Q: What is the target, and where is its site?

A: It is a bacterial universal stress protein. The site spans two helical stretches, a loop and a strand, with hydrophobic side chains bordered by acidic ones.

Q: The target sequence is: MPVAVVHADTPEGHAALTAAAREAAHGDGTTLVLVAVDDDGASGQRELDSVRADVTATLGTDGWELRTAVHDGDPVAALVDLVERSGAERLVVGSRDRNALGKFLLERRLQRLLLEAPVPVLVVKGTDADE

The starting antibody Fv is: VH: QVQLVQSGAEVKKPGASVKVSCKASGYTFANSIINWMRQAPGQGLEWMGWIIVLLDTTTYADKFQGRVTFTLDTSISTAYMELSRLRSDDTAVYYCARRDISQPFKDEYWGQGTLVTVSS VL: DVVMTQSPLSLPVTLGQPASISCRSSQSLRRTESMNLLHWYLQKPGQSPQLLIYLGSKRASGVPDRFSGSGSGTDFTLKISRVEAEDVGVYYCMQSLGGLYTFGQGTKLEIK

Predicted complex (target, then binder):
Amino acid sequence: MPVAVVHADTPEGHAALTAAAREAAHGDGTTLVLVAVDDDGASGQRELDSVRADVTATLGTDGWELRTAVHDGDPVAALVDLVERSGAERLVVGSRDRNALGKFLLERRLQRLLLEAPVPVLVVKGTDADE
Amino acid sequence: QVQLVQSGAEVKKPGASVKVSCKASGYTFANSIINWMRQAPGQGLEWMGWIIVLLDTTTYADKFQGRVTFTLDTSISTAYMELSRLRSDDTAVYYCARRDISQPFKDEYWGQGTLVTVSS
Amino acid sequence: DVVMTQSPLSLPVTLGQPASISCRSSQSLRRTESMNLLHWYLQKPGQSPQLLIYLGSKRASGVPDRFSGSGSGTDFTLKISRVEAEDVGVYYCMQSLGGLYTFGQGTKLEIK
């Protein structure tokens, strides 16, 4: 069964990638790495190339595919649409451990994903092991 | 079996506060999004706000901002709604409703409701 | 603020006949081609509300297929293909745009 994951080049994003790959492998499925870019030109393409490099470094070359969309200022809506169209049955998202400013920004995107995603969401924290 | 059990009916005087509890059983409390609603006698449903348990974050409807507070006791899988400076037009049945983040809209369970009567 | 308007507010129906309830929003609730942030609830007499339809057209668990939701953007319809006695109660639409929810006024369905 395919498992979707929201990409972020952060410790929690890498934890989410790894968790999604593990979930997908359990069900003999593919990891679908979701990316919403604000531009479909050269800038957007550079962002996608950077994502491919990061995911390759994290997961290797096999067992994943990118799913991409261009958004018009609302990347959450684009990600929700990608999930719905992809056939994935689960969405994996990274969450940062607390600090006031970082928590607020990340939690807003995560809040909207939890409120709007049409499939189950697994939230993975990047620093839980530091306890 | 999923179940939400709310605290019992309350009678309060104007100016007091009320705290309604909503205890969850039969599932993982951390995965909950809990909405609070109320319904005045003979009237429609009114949304008061939500709390996302995993994130411990809240949003309140503008009408209740400054008078309502949502809190949690995760050790007993219980959510609370506290409404302060009560007025007679706060007389209503108060409901909690839960969604699981693993099923964002498909399954939603409601508590039985808590009647709060505000009278002098 | 998103304003939700239901019509009719009172709906007497004959058993076995179809029923239709309209809900309009002051803003578009469309998120994707197939997904609108609009939901339908039924509150039977003496009971807590229950979810019937979510995201415009999807039936909640255990909801009979005689209930269907349609519409997009600002105009939505709940249909009951054949009204049964157990369908009596008050129907609410509810919008969830931006994480700030609003219920419609309710439509009371009664058997005449």
């Amino acid at each position: 069964m395919p498992v979707a994951v929201v990409h972020a080049d952060t410790p929690e994003g890498h934890a989410a990638l790894t968790a999604a790959a593990r979930e997908a492998a359990h069900g003999d499925g593919t990891t679908l790495v979701l990316v919403a870019v604000d531009d479909d030109g050269a800038s957007g393409q550079r962002e996608l190339d950077s994502v491919r490099a990061d995911v390759t470094a994290t997961l290797g070359t096999d067992g994943w595919e990118l799913r991409t969309a261009v958004h018009d200022g609302d990347p959450v809506a684009a990600l929700v649409d990608l999930v719905e169209r992809s056939g994935a049955e689960r969405l994996v998202v990274g969450s940062r451990d607390r600090n006031a400013l970082g928590k607020f920004l990340l939690e807003r995107r995560l809040q909207r994903l939890l409120l709007e995603a049409p499939v189950p969401v697994l939230v993975v924290k990047g620093t839980d092991a530091d306890e | 079996q999923v179940q939400l059990v709310q605290s019992g009916a309350e009678v309060k005087k104007p100016g007091a506060s009320v705290k309604v509890s909503c205890k969850a059983s039969g599932y993982t409390f951390a995965n909950s999004i809990i909405n609070w609603m109320r319904q005045a006698p003979g009237q429609g449903l009114e949304w008061m706000g939500w709390i996302i348990v995993l994130l411990d974050t809240t949003t309140y409807a503008d009408k209740f901002q400054g008078r309502v507070t949502f809190t949690l006791d995760t050790s007993i899988s219980t959510a609370y709604m506290e409404l302060s400076r009560l007025r007679s037009d706060d007389t209503a049945v108060y409901y909690c409703a839960r969604r699981d983040i693993s099923q964002p809209f498909k399954d939603e369970y409601w508590g039985q409701g808590t009647l709060v009567t505000v009278s002098s | 603020d998103v304003v939700m308007t239901q019509s009719p507010l009172s709906l007497p129906v004959t058993l076995g006949q179809p029923a239709s309830i309209s809900c309009r929003s002051s803003q578009s609730l469309r998120r994707t081609e197939s997904m609108n942030l609009l939901h339908w609830y039924l509150q039977k007499p003496g009971q807590s509300p229950q979810l019937l339809i979510y995201l415009g057209s999807k039936r909640a668990s255990g909801v009979p297929d005689r209930f269907s939701g349609s519409g997009s953007g600002t105009d939505f319809t709940l249909k009951i293909s054949r009204v049964e006695a157990e369908d009596v109660g008050v129907y609410y639409c509810m919008q969830s745009l931006g994480g700030l929810y609003t219920f419609g006024q309710g439509t009371k369905l009664e058997i005449k």

How should I read the results?

A: All structures and binding outcomes here are computed, and none is measured. Numbering is sequential along each chain. Antibody residues are marked heavy or light; unmarked residues belong to the target.

Q: What does the first round do, with heavy p.Pro104Gly + light p.Gly98Gln, in CDR-H3 and CDR-L3?

A: It is expected to enhance affinity, and both substitutions are kept. Heavy Pro104 rests against Val119, whereas glycine only grazes Val119 and Pro120. Light position 98 loses a faint contact with Arg108. The contacts do not explain the gain, though glycine may let the loop relax.

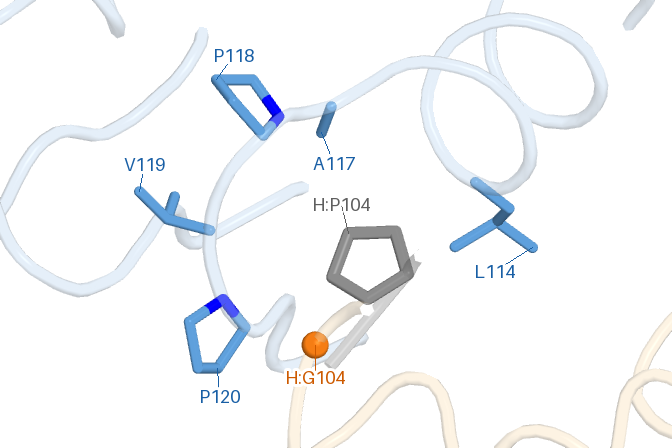
Heavy p.Pro104Gly near Val119 and Pro120, with the old side chain gray, the new orange and target residues blue. The close-ups each come from a single predicted structure, whose polar contacts are dashed; the text counts only contacts that most of the models share.

Q: Building on that, what about heavy p.Gln103Asn + light p.Leu55Phe, in CDR-H3 and CDR-L2?

A: Predicted affinity decreases sharply, so neither stays. Heavy Gln103 skims Pro120 and light Leu55 sits against Pro118, but the variant cannot be placed reliably. The ring might crowd Pro118.

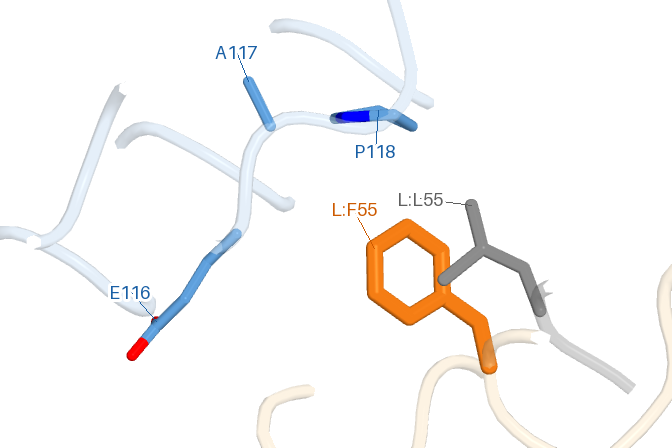
Light p.Leu55Phe near Pro118.

Q: And heavy p.Arg99Phe + light p.Ser34Arg, in CDR-H3 and CDR-L1?

A: This is predicted to bind more tightly and becomes the best design so far. Yet hydrogen bonds disappear: heavy Arg99 to the Leu114 backbone, light Ser34 to Glu84, and heavy Thr57 to Gln111. The phenylalanine only brushes Leu114, and the new arginine Glu84 and Arg85. Attraction to the acidic helix is possible, but the contacts leave the gain unexplained.

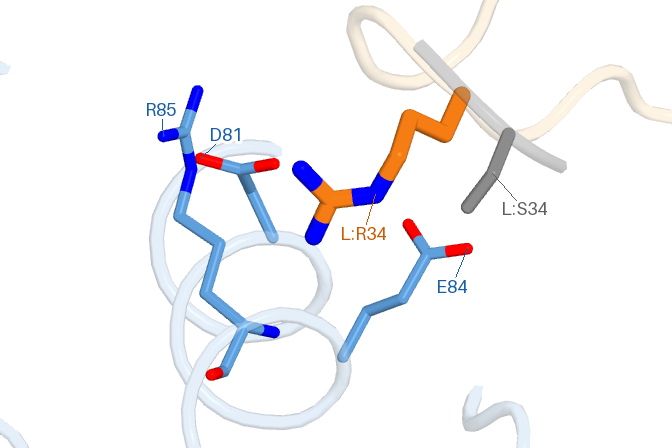
Light p.Ser34Arg near Asp81, Glu84 and Arg85.

Q: How does heavy p.Phe105Trp + light p.Met35Trp fare, in the same loops?

A: It is expected to be a weaker binder and is dropped. Heavy position 105 trades packing against Leu115 and Glu116 for a hydrogen bond to the Leu115 backbone. Light Trp35 keeps Val80 and Pro118 and adds Glu84. The larger rings may fit less comfortably despite these new contacts.

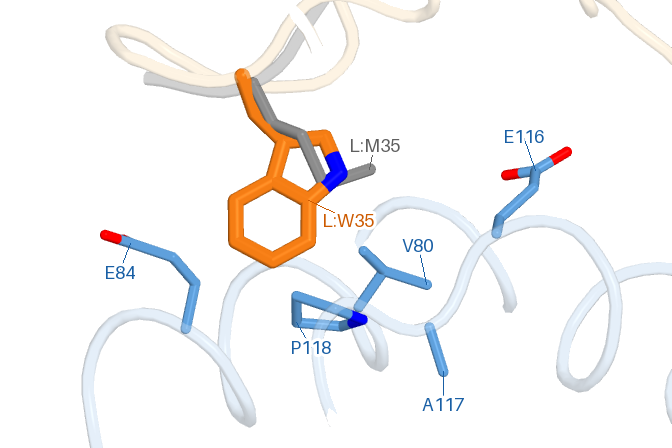
Light p.Met35Trp near Val80, Glu84 and Pro118.

Q: What about heavy p.Ser102Trp + heavy p.Gln103Val, both in CDR-H3?

A: The pair is expected to reduce affinity greatly and is discarded. Both original residues lightly touch Pro120, the serine also Val121. No dependable pose emerges; tryptophan may be too bulky beside the strand.

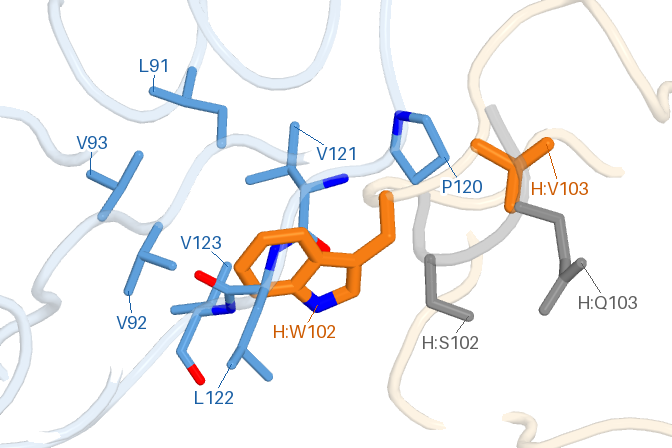
Heavy p.Ser102Trp + heavy p.Gln103Val, overlaid on the earlier pose near Pro120 and Val121.

Q: And heavy p.Ile33Leu + light p.Arg34Ala, in CDR-H1 and CDR-L1?

A: It is predicted to bind far more weakly, so neither is kept. Heavy Ile33 lies against Leu114 and Leu115, while light Arg34 skims Glu84 and Arg85. With the variant's placement uncertain, either altered branching or lost charge could be responsible.

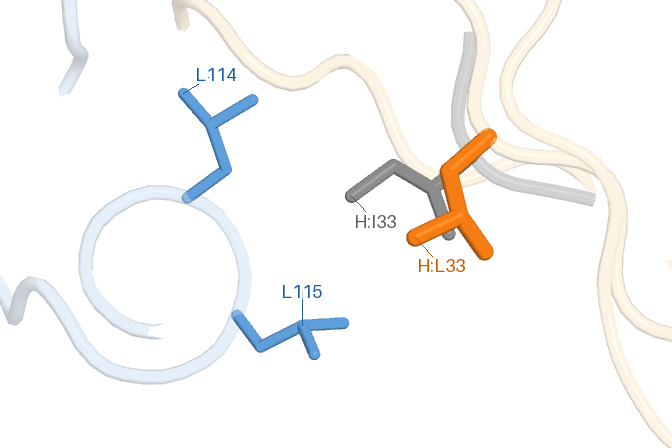
Heavy p.Ile33Leu, overlaid on the earlier pose near Leu114 and Leu115.

Q: What follows from heavy p.Ser102Tyr + light p.Met35Lys?

A: Predicted affinity decreases steeply, and the pair is set aside. There is no trustworthy pose. Light Met35 covers Val80 and Pro118, a nonpolar patch that probably disfavors a charge, and tyrosine may overfill the serine's place by Pro120.

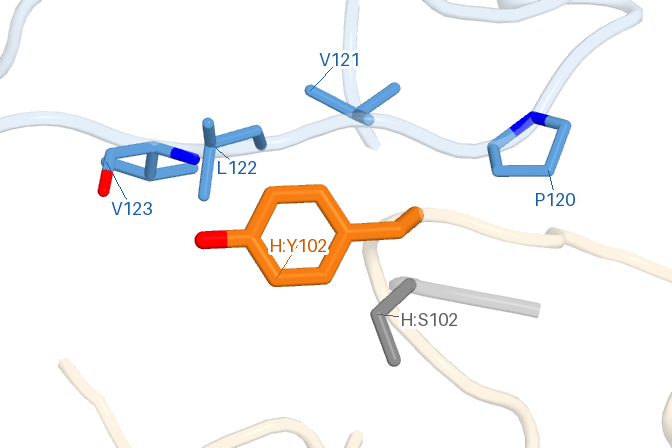
Heavy p.Ser102Tyr, overlaid on the earlier pose near Pro120 and Val121.

Q: How about heavy p.Leu55Trp + light p.Arg31Lys, in CDR-H2 and CDR-L1?

A: This is expected to be a much weaker binder and is not retained. Heavy Leu55 nestles among Leu110, Gln111 and Leu114. Light Arg31, though near the positive Arg112, rests on Ala77 and forms salt bridges with Asp74 and Glu116. The variant has no clear placement; lysine may not span both acids, or tryptophan may be too large.

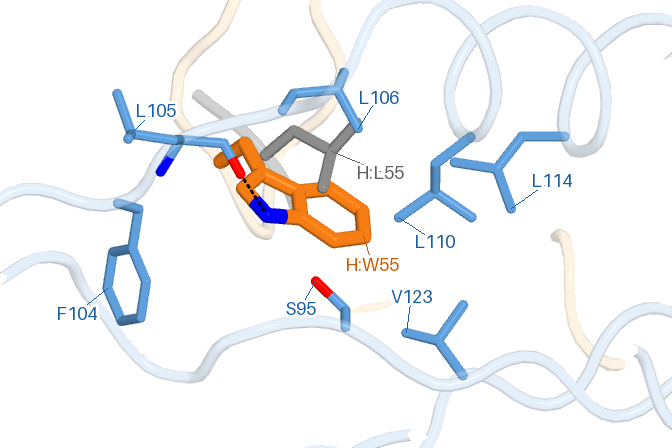
Heavy p.Leu55Trp near Leu110 and Leu114.

Q: And heavy p.Ser102Tyr + heavy p.Phe105Leu?

A: Predicted affinity decreases greatly, so both are dropped. No reliable complex is modelled. Leucine may cover Leu115 and Glu116 less well than phenylalanine, but a ring replacing the small serine near Pro120 is a recurring suspect.

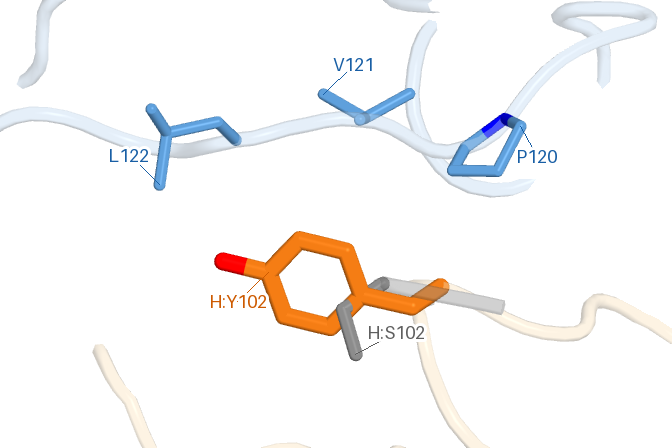
Heavy p.Ser102Tyr near Pro120, Val121 and Leu122.

Q: What about light p.Glu33Ser + light p.Arg34Ser, in CDR-L1?

A: Predicted affinity is essentially unchanged, and the best design so far stands. Glancing contacts with Glu84 and Arg85 become glancing contacts with Asp81 and Glu84. Removing opposite charges together preserves net charge, which may explain the small effect.

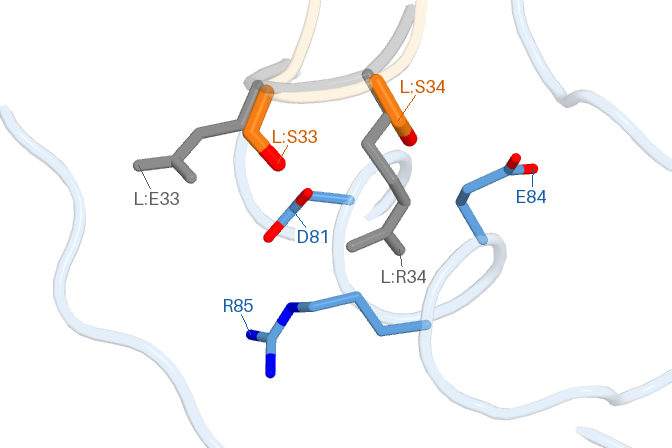
Light p.Glu33Ser + light p.Arg34Ser near Asp81, Glu84 and Arg85.

Q: And heavy p.Ile52Leu + light p.Arg31His, in CDR-H2 and CDR-L1?

A: The variant is predicted to bind much more weakly and is discarded. Its pose is unresolved. Histidine, shorter and mostly neutral, probably cannot replace arginine's bridges to Asp74 and Glu116, though leucine could also disturb the packing of heavy position 52 against Gln111.

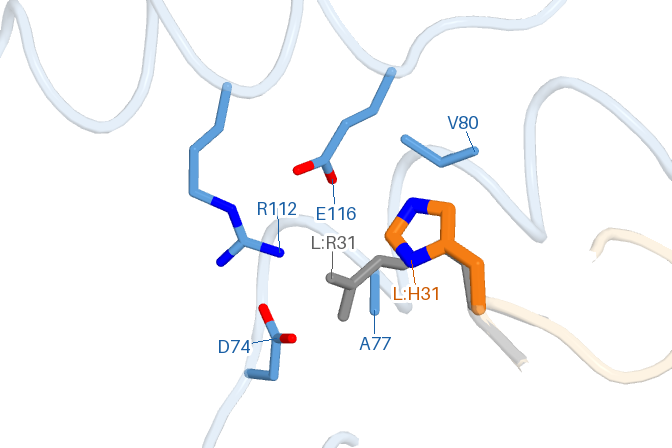
Light p.Arg31His near Asp74, Arg112 and Glu116.

Q: What happens with heavy p.Phe99Arg + light p.Leu37Phe, in CDR-H3 and CDR-L1?

A: Predicted affinity increases, and both carry forward. The restored arginine turns a faint touch on Leu114 into a hydrogen bond to its backbone. Light Phe37 lies against Glu116, as leucine does. Heavy Thr57 regains its bond to Gln111, and heavy Phe105 reaches Pro118. The interface seems better seated, but neither substitution can be credited alone.

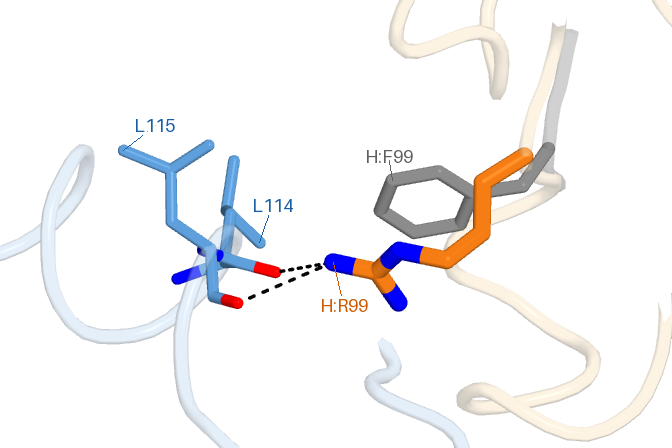
Heavy p.Phe99Arg near Leu114 and Leu115.

Q: How about heavy p.Leu55Phe + heavy p.Lys106Glu, in CDR-H2 and CDR-H3?

A: It is expected to bind about equally well and is not adopted. The ring keeps Leu110 and Leu114 and exchanges Gln111 for Ser95 and Leu106. Heavy Thr57 swaps its Gln111 bond for packing against Leu106, and heavy Ile52 loses Gln111 and Leu115, so gains may offset losses. Heavy position 106 makes no lasting contact either way.

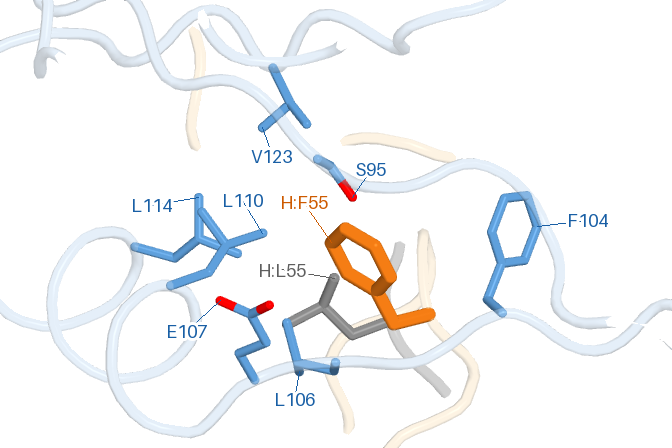
Heavy p.Leu55Phe near Ser95, Leu106, Leu110 and Leu114.

Q: And heavy p.Trp50Leu + heavy p.Gly104Met, in those same loops?

A: They are expected to reduce affinity severely, and neither stays. No convincing pose is found. Leucine probably cannot match tryptophan's broad contact with Gln111 and Leu115, and methionine may crowd Val119 and Pro120, which glycine just grazes.

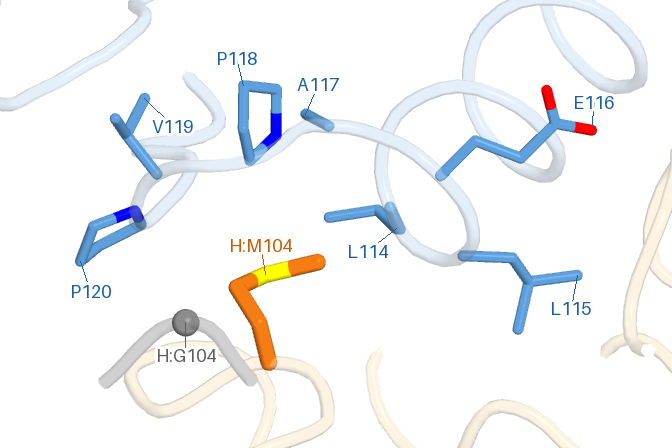
Heavy p.Gly104Met near Val119 and Pro120.

Q: What about heavy p.Ser102Asp + light p.Thr32Asn, in CDR-H3 and CDR-L1?

A: It is expected to be a far weaker binder and is dropped. Aspartate replaces serine's faint contacts with a salt bridge to Arg90, and asparagine keeps threonine's packing against Asp81 while adding a hydrogen bond. These contacts do not explain the loss; stripping water from polar groups may cost more than the bonds repay.

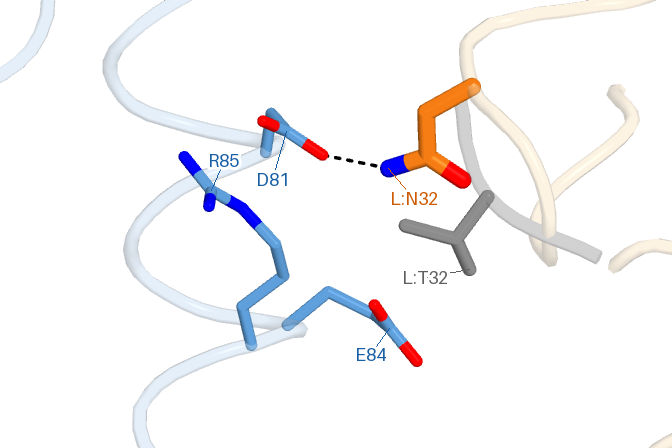
Light p.Thr32Asn near Asp81.

Q: And heavy p.Trp50Ser + light p.Thr32Arg?

A: Predicted affinity decreases, so neither is kept. Serine gives up tryptophan's packing and merely brushes Leu115. Arginine extends beyond Asp81 to Ala77 and Ala78 and hydrogen-bonds to the Val70 backbone. Light Lys58 takes over a Glu84 salt bridge from light Arg34, and heavy Thr57 loses its Gln111 bond. The losses around Gln111 and Leu115 plausibly outweigh the additions.

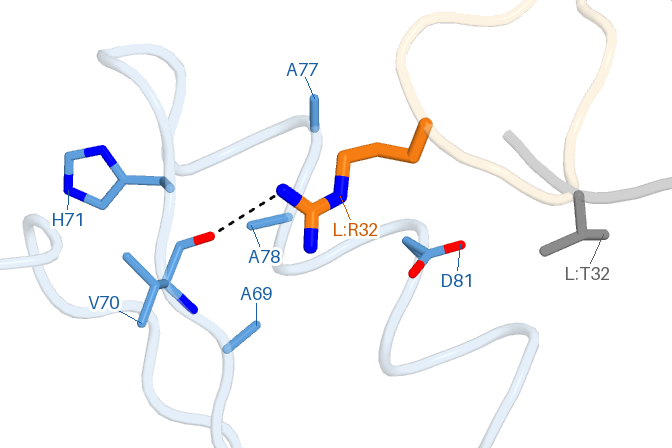
Light p.Thr32Arg near Val70, Ala77 and Asp81, with the old binder overlaid on the new pose.

Q: What does heavy p.Ile52Val + light p.Tyr101Phe do, in CDR-H2 and CDR-L3?

A: The design is predicted to bind more weakly and is set aside. Isoleucine presses against Gln111 and Leu115, while the shorter valine only skims Leu114. Light position 101 loses its slight touch on Leu115. Thinner coverage of this helix is a likely cause.

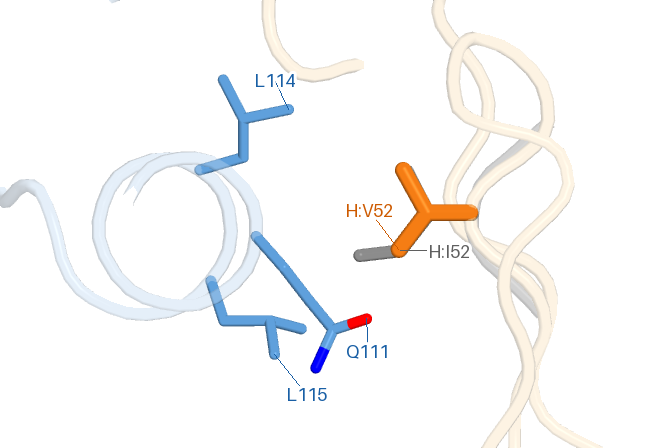
Heavy p.Ile52Val near Gln111, Leu114 and Leu115.

Q: Which design is best overall?

A: The one from round twelve: VH: QVQLVQSGAEVKKPGASVKVSCKASGYTFANSIINWMRQAPGQGLEWMGWIIVLLDTTTYADKFQGRVTFTLDTSISTAYMELSRLRSDDTAVYYCARRDISQGFKDEYWGQGTLVTVSS VL: DVVMTQSPLSLPVTLGQPASISCRSSQSLRRTERMNFLHWYLQKPGQSPQLLIYLGSKRASGVPDRFSGSGSGTDFTLKISRVEAEDVGVYYCMQSLQGLYTFGQGTKLEIK

It carries heavy p.Pro104Gly + light p.Ser34Arg + light p.Leu37Phe + light p.Gly98Gln. It is predicted to bind far more tightly than the start, with moderate confidence in its modelled interface.

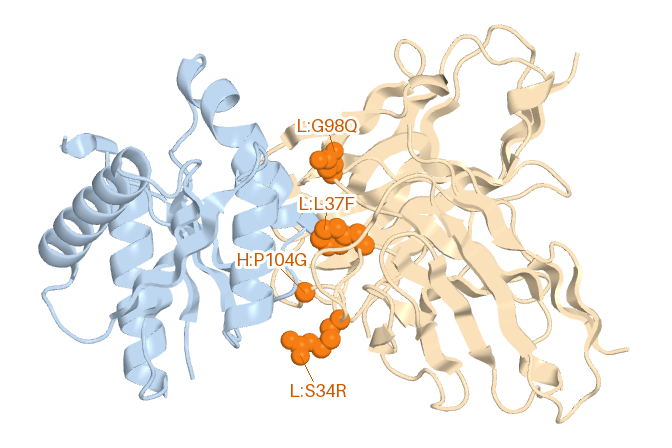
The final complex, with the target pale blue, the binder pale orange and side chains that differ from the start as orange spheres.

Q: What does this target want from a binder?

A: The predictions favor hydrophobic coverage from Leu110 to Leu115 by heavy Ile33, Trp50, Ile52 and Leu55, with phenylalanine tolerated at the last. Heavy Thr57 hydrogen-bonds to Gln111, heavy Arg99 to the Leu114 backbone, and heavy Ile101 backbone to backbone with Val121. Around Glu116 and Pro118, they favor nonpolar heavy Phe105 and light Met35, Phe37 and Leu55. Light Arg31 and Arg34 pair with Glu116 and Glu84.

Because substitutions come in pairs, individual preferences remain inferences. Still, the predictions favor keeping heavy positions 102 and 104 small and uncharged. They disfavor shrinking heavy Trp50 or Ile52, replacing light Arg31, and putting charge or extra bulk at light position 35.